# Substitutions in a minibinder against adenine phosphoribosyltransferase

The target was adenine phosphoribosyltransferase from a Chloroflexota bacterium.

Target sequence: MITSSSTDLSERLKSAITAFPDFPSDGILFRDISPVFADAILLADCVRELSSRFEPIEEIDVVVGIEARGFPLATLMANKLGKPMVMARKSSKLPGERVKVEYELEYGTDSIEIQRNAISEGQNVFIIDDLLATGGTARATTQAILELKANISGYGFIVELSELGGRDVLSSYHLETLVNY

Starting binder sequence: ERPRFTKREIFLRAEVLVKNPGLYEEAFAEMTKADLRDLVSLALMAYEPDDPDAQGLIDAALARLAQ

In silico complex, binder last:
């Protein structure tokens, strides 16, 4: 359903994501995404819009949320679909046997982990987070899911930082973002 | 003064620096004040407020800007 309501959502998001020029000091522009999470109607609308862009969304088996601000979105999406939510977390935060993917070769020394028993071979996975920056975390999450021999149905984000190139990193997959900066 | 790096280049550096505070001084020495402002702006938006590694980087960059 691509309507004037999706254009309206982008404008509502830009209104909610308050910009604070010269904070905490001169020449800095702080954009605060937290009001999106504080507005229950806006947040529900974000989840509904993302699901409508990924039809047939009901064929998704698992929703993966990326730590930590992706967790609320993933939980809401998973609840809407009647499907499990799985956490992709930074290193050393998950117990048990894990798939761990490091991305220190390109961007530094961080990693993403998913519990091996959380996703079964052949399942269709939808990945969600609040913000797409360089795409490194999302790519590492993809690699973890592919190591589990599951399929990637797509990615959803509220915010895309267009100058950081994350869209190019994820170009092999269906990717939707609701607002660009 | 004008930024020396693109926002992508700055954020890639932020990702390294968040995990490696020993590299702050070396990295900051290569940045203009405009680059440091970009670093802080991007880090504030991209990282959680209670992420101590990101907050450490933000605080150090702000201290450098105040010099």
């Amino acid at each position: 359903m691509i309507t004037s309501s999706s254009t309206d959502l982008s404008e509502r998001l830009k209104s909610a994501i308050t910009a604070f020029p010269d904070f905490p000091s001169d020449g800095i522009l702080f954009r605060d995404i937290s009001p999106v999470f504080a507005d229950a109607i806006l947040l529900a609308d974000c989840v509904r819009e993302l699901s409508s862009r990924f039809e047939p969304i009901e064929e998704i088996d698992v929703v993966v949320g990326i730590e930590a601000r992706g967790f609320p979105l993933a939980t809401l999406m998973a609840n809407k679909l009647g499907k499990p939510m799985v956490m992709a977390r930074k290193s050393s935060k998950l117990p048990g046997e894990r798939v761990k993917v490091e991305y220190e070769l390109e961007y530094g020394t961080d990693s993403i982990e998913i519990q091996r028993n959380a996703i079964s071979e052949g399942q269709n996975v939808f990945i969600i987070d609040d913000l797409l920056a360089t795409g490194g975390t999302a790519r590492a999450t993809t690699q973890a899911i592919l190591e589990l021999k599951a399929n990637i149905s797509g990615y959803g984000f509220i915010v895309e930082l267009s100058e950081l190139g994350g869209r190019d990193v994820l170009s092999s997959y269906h990717l939707e973002t609701l607002v660009n900066y | 003064e004008r930024p020396r790096f693109t926002k992508r280049e700055i954020f890639l550096r932020a990702e390294v620096l968040v995990k490696n505070p020993g590299l702050y001084e070396e990295a900051f020495a290569e940045m203009t004040k405009a680059d440091l402002r970009d670093l802080v702006s991007l880090a504030l938006m991209a990282y959680e407020p209670d992420d101590p590694d990101a907050q450490g980087l933000i605080d150090a960059a702000l201290a450098r800007l105040a010099q």

Every structure and outcome here was computed by a prediction model, and no binding was measured.

## Helices 1, 3 and 4

With V40Q, predicted binding deteriorated sharply relative to the starting design. In binder helix 3, valine had packed against target I28, and glutamine still did, so no lost contact explained the drop. A long, flexible polar side chain may simply have fitted this spot poorly.

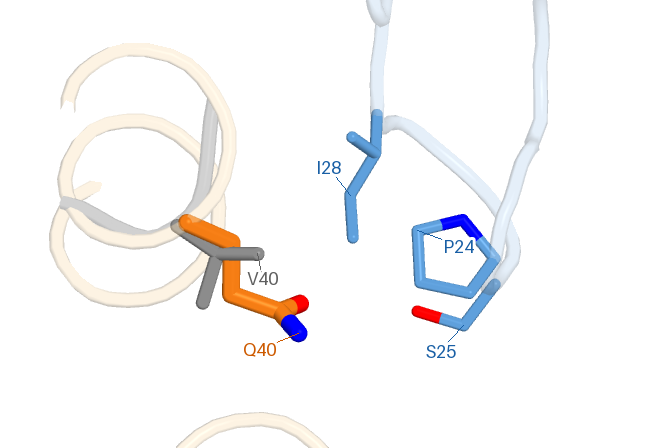
V40Q beside target P24, S25 and I28, with the old side chain gray, the new one orange and target residues blue. Here and below, any dashes link polar atoms that lie close in one sampled model; some don't hold up in repeat predictions, and the text doesn't count them.

After K7R/V16I, both in helix 1, modelled binding remained comparable. Arginine kept lysine's salt bridge to target E163, while isoleucine kept valine's contact with target Y107 and also reached E106. The starting design remained the current lead.

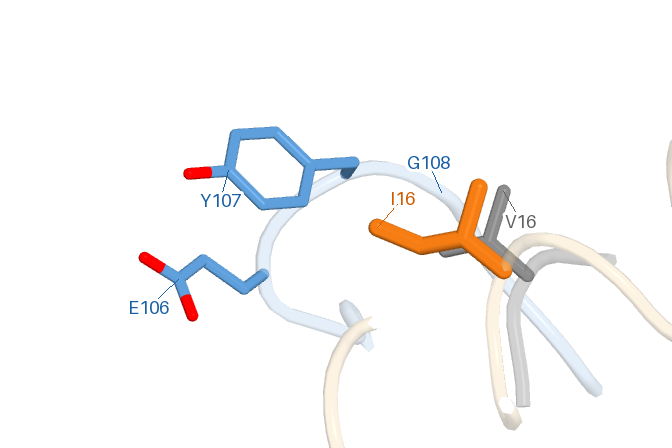
V16I with target E106, Y107 and G108.

L42E/L62M was predicted to reduce affinity greatly. Binder L42 in helix 3 had rested on target L164, and L62 in helix 4 on target P24, but this candidate could not be placed with confidence. A carboxylate against leucine was my suspect, although the two substitutions could not be separated.

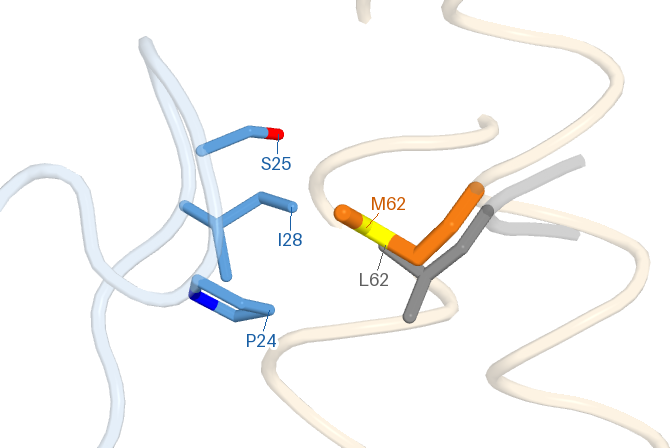
L62M with target P24, S25 and I28.

Predicted binding by the K19R/Y47F candidate resembled that of the current lead. In helix 1, K19 had only grazed target D110; arginine formed a salt bridge with it but also approached the like charge of target K90, perhaps offsetting the benefit. Loop residue 47 hardly reached target R69 with either ring.

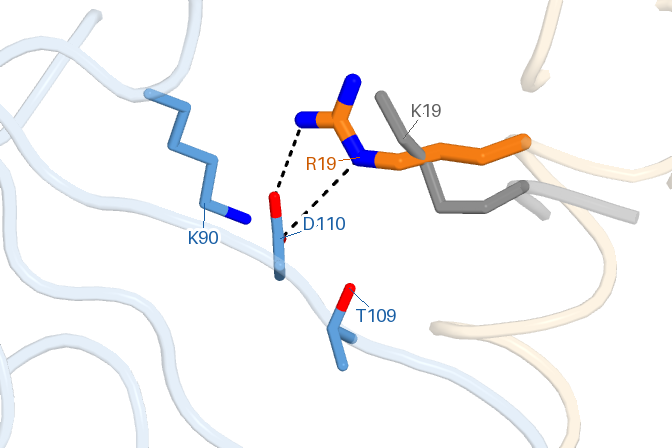
K19R with target K90, T109 and D110.

As I read the prediction, K7R alone was a non-event for binding. The salt bridge to target E163 survived again, suggesting that either positive side chain served.

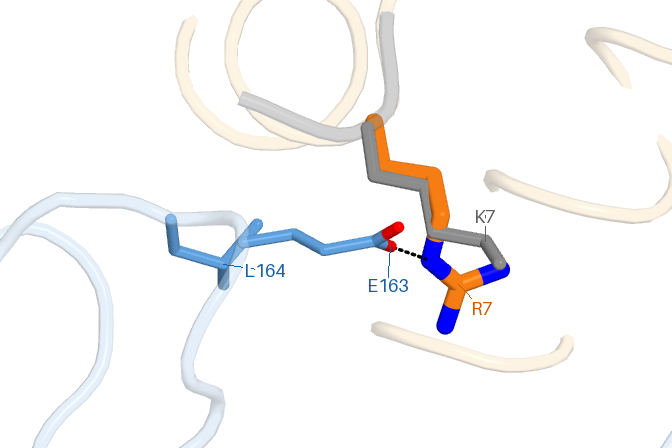
K7R with target E163 and L164.

## The target's loop from P24 to I28

With R37Q, predicted binding improved, and this candidate became the current lead. Like arginine, the glutamine in helix 3 hydrogen-bonded to the backbone of target D26 and packed against G27 and I28. Elsewhere, binder K7 added packing against target E163. The local contacts did not explain the gain, though a shorter, neutral side chain may have done the same job at a lower cost in ordering and desolvation.

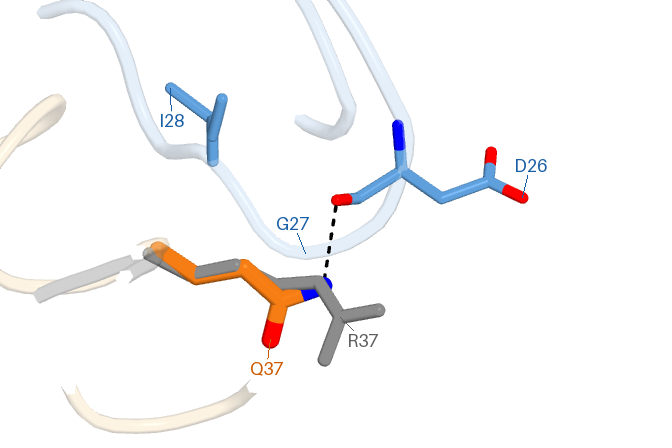
R37Q with target D26, G27 and I28.

After L62Y, modelled binding deteriorated. Leucine had covered target P24, whereas tyrosine lay against S25 instead. Giving up the nonpolar proline ring probably cost more than was recovered there or through a new contact between binder S41 and target L29.

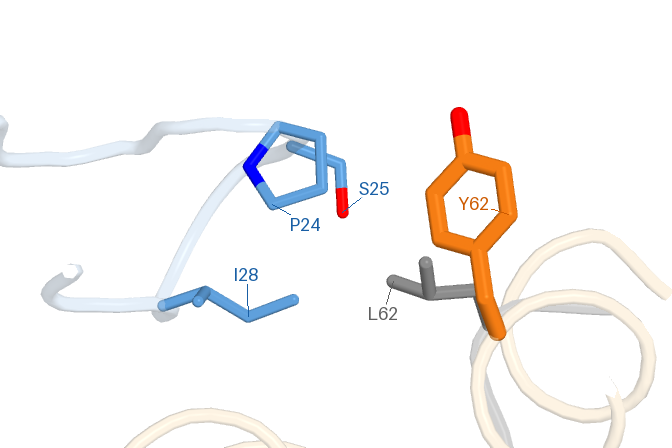
L62Y with target P24, S25 and I28.

## Around target Y107 and D110

K19Y was predicted to preserve affinity. In the current lead, K19 packed against target D110 and formed a salt bridge with it, while tyrosine only brushed D110 and K90. Binder R13 gained a hydrogen bond and packing with target Y107, and binder V16 lost touch with target E106.

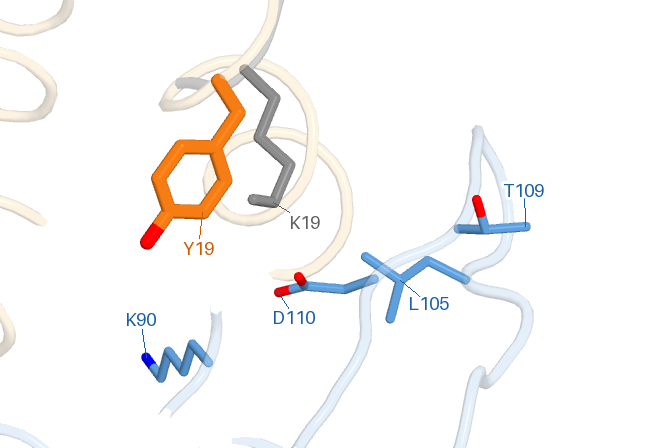
K19Y with target K90, L105, T109 and D110.

Computed binding by the K19R candidate was much like that of the current lead. Arginine retained the packing and salt bridge with target D110 and added a hydrogen bond to the backbone of T109, to no evident advantage.

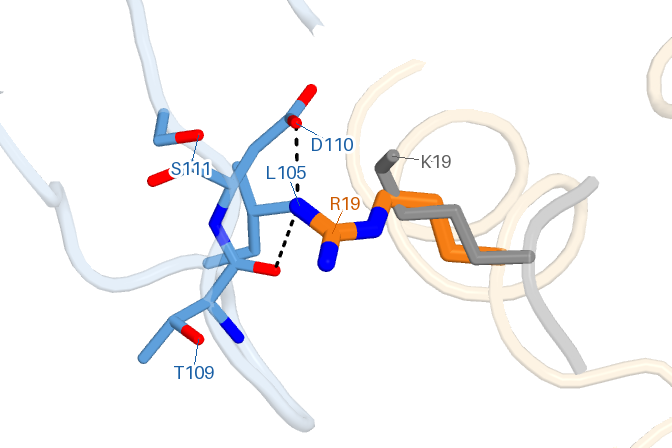
K19R with target L105, T109, D110 and S111.

To my eye, L23D left predicted binding where it was. The leucine in helix 2 had packed against target Y107, and aspartate made no stable contact with the target. That piece of packing seemed dispensable.

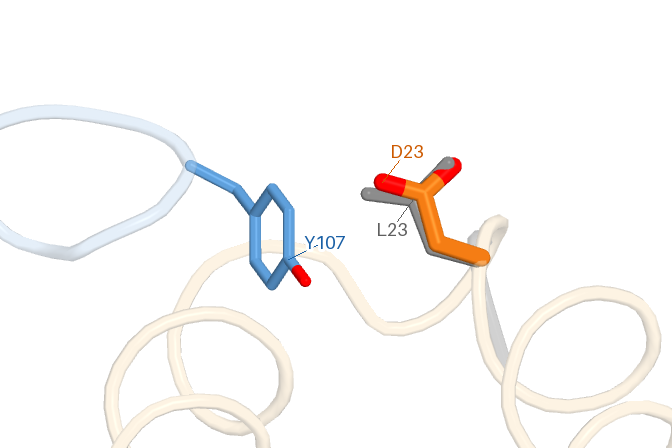
L23D with target Y107.

With K19L, predicted binding was again unchanged. Leucine still lay against target D110 but could not form the salt bridge. Since lysine, arginine, tyrosine and leucine all fared alike, I inferred that this ion pair contributed little. R37Q remained the only substitution carried forward.

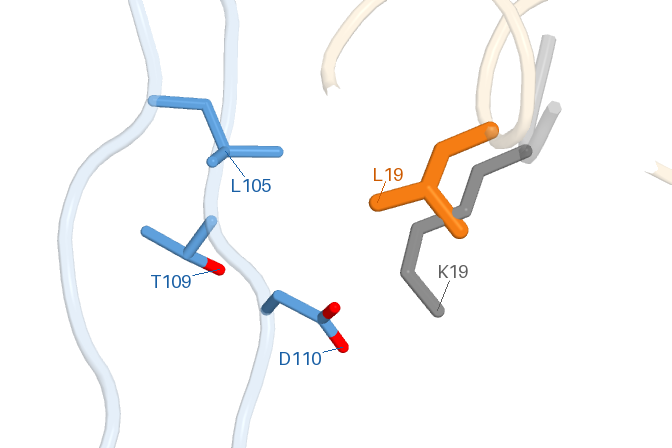
K19L with target L105, T109 and D110.

## The surface around target L131, L161 and L164

After M45F, modelled binding improved, making this candidate the current lead. The methionine in helix 3 had packed against target R31, L161 and Y181. Phenylalanine kept these partners and the hydrogen bond from its own backbone to target R69, and also reached target I17, L131 and V159. The broad, rigid ring probably filled this largely hydrophobic pocket more completely. Nearby, binder E48 gained a hydrogen bond to the backbone of target R69.

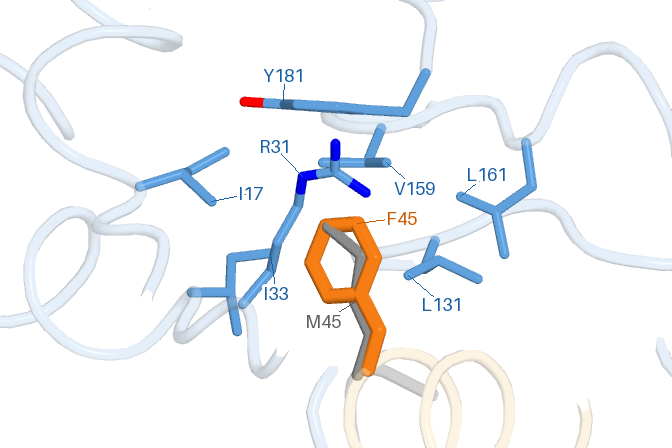
M45F with target I17, R31, I33, L131, V159, L161 and Y181.

L42Y was predicted to leave affinity about the same. In the current lead, L42 only skimmed target L161 and L164, and tyrosine packed against both. Binder R8 gained a hydrogen bond to the backbone of target T134, but the binder lost its K7 salt bridge to target E163 and its L23 contact with target Y107. The gains and losses may have cancelled.

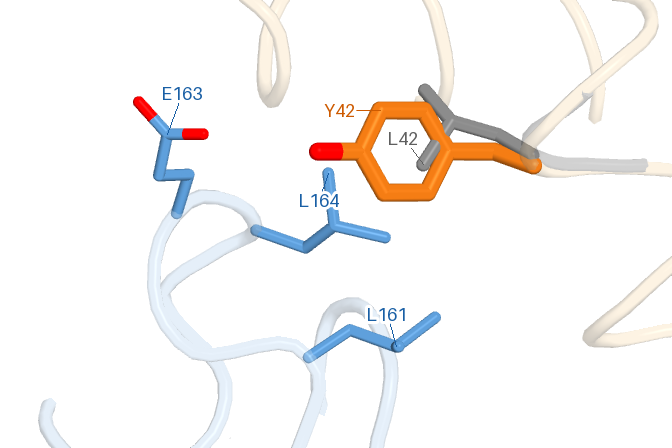
L42Y with target L161, E163 and L164.

Predicted binding by the R8V candidate trailed that of the current lead. The arginine in helix 1 had both packed against target L164 and hydrogen-bonded to its backbone; valine could only pack. Binder E15 also lost its hydrogen bond and packing with target T134, touching L105 instead, and binder K7 no longer packed against target E163. Arginine therefore seemed to help seat this stretch of helix.

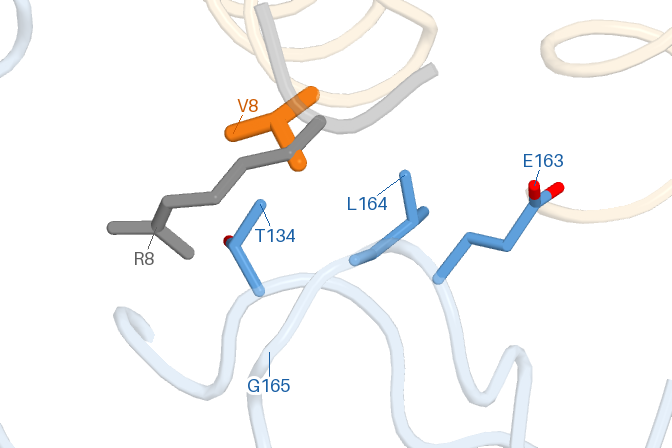
R8V with target T134, E163, L164 and G165.

I read V40T/A46V, both in helix 3, as neutral for predicted binding. Threonine, close to valine in shape, kept the contact with target I28. Given the result with glutamine, shape perhaps mattered more than polarity at position 40. V46 retained the hydrogen bond from its backbone to target R69 and added packing against target L131 and A133. Binder R13 also formed a salt bridge with target E106, but the pair was not carried forward.

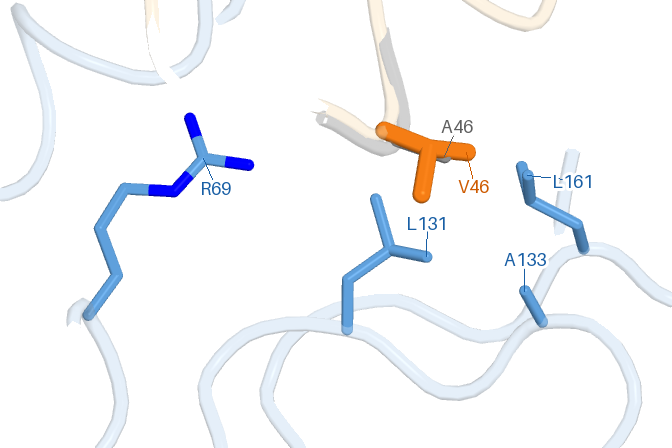
A46V with target R69, L131, A133 and L161.

## The target's F30 strand and the loops at Y107 and P24

With V16G/L44Q, predicted binding improved, and the pair entered the current lead. In helix 3, glutamine kept leucine's packing against target F30 and added a hydrogen bond to the backbone of R31, a natural partner for an amide. In helix 1, glycine largely gave up valine's contacts with target L105, E106 and Y107. Binder R13 now packed against target E106 and Y107 and formed a salt bridge with E106, while binder E48 lost its contacts with target A68. Neither substitution was tried alone, so neither could be given the credit.

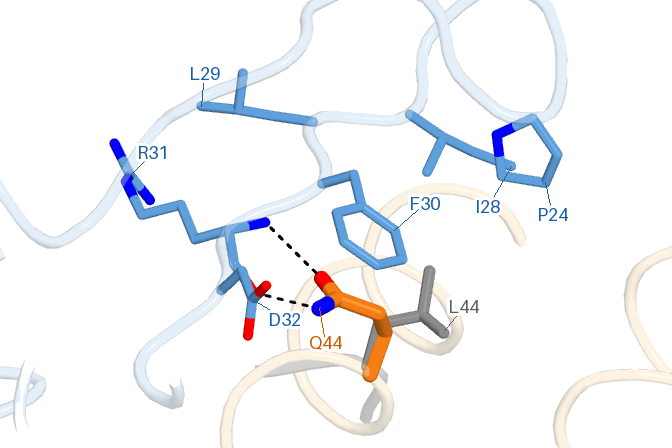
L44Q with target P24, I28, L29, F30, R31 and D32.

After L23E/L62W, modelled binding remained comparable, and the current lead stood. Glutamate still packed against target Y107, and tryptophan stayed on target P24. This suggested that tyrosine's difficulty at position 62 had been leaving the proline, rather than bulk itself.

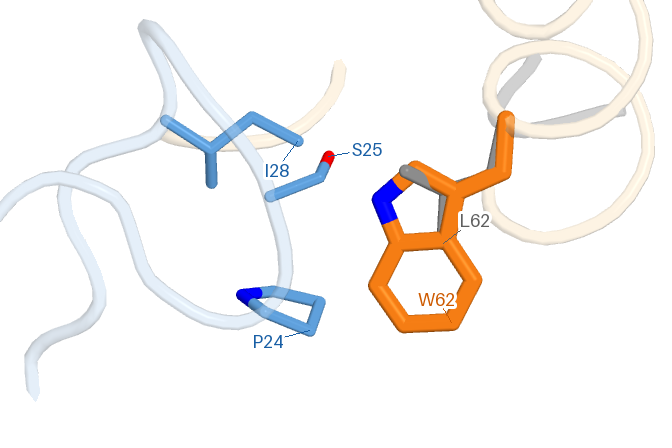
L62W with target P24, S25 and I28.

## The resulting design

The best design carried V16G/R37Q/L44Q/M45F. Its predicted binding was far better than that of the starting design, and its interface was modelled with confidence.

Final binder sequence: ERPRFTKREIFLRAEGLVKNPGLYEEAFAEMTKADLQDLVSLAQFAYEPDDPDAQGLIDAALARLAQ

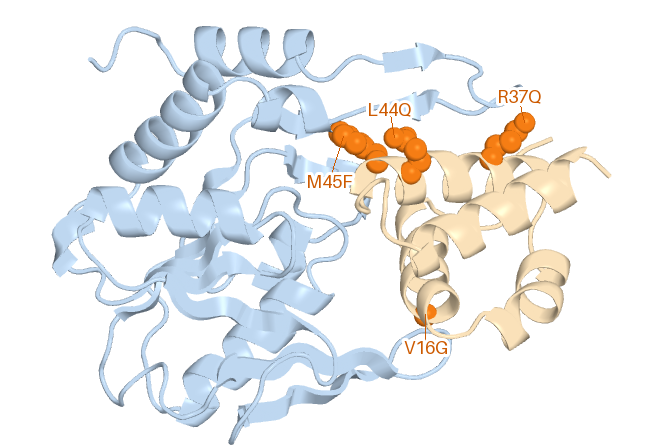
The final complex, with the target pale blue, the binder pale orange and side chains differing from the start as orange spheres.

## What this target wants from a binder

In helix 3, the predictions favored phenylalanine at position 45, among target I17, R31, L131, V159, L161 and Y181. They also favored hydrogen bonds to the target's backbone, from binder Q37 to D26, S41 to L29 and Q44 to R31, although S41 was never varied and Q44 arrived together with G16. Position 40 appeared to need a compact side chain against target I28, and position 42 accepted leucine or tyrosine against target L164.

In helix 1, the predictions favored arginine at position 8, bonded to the backbone of target L164 and T134, and either lysine or arginine served at position 7 opposite target E163. Binder F11, L12 and E15 around target T134, and R13 against target E106 and Y107, belonged to the interface but went untested. In helix 4, position 62 seemed to need a side chain that stayed on target P24. Positions 19 and 23 were permissive, and extra contacts at 19 brought no predicted benefit.

The substitutions the predictions argued against were V40Q, R8V, L62Y and the L42E/L62M pair.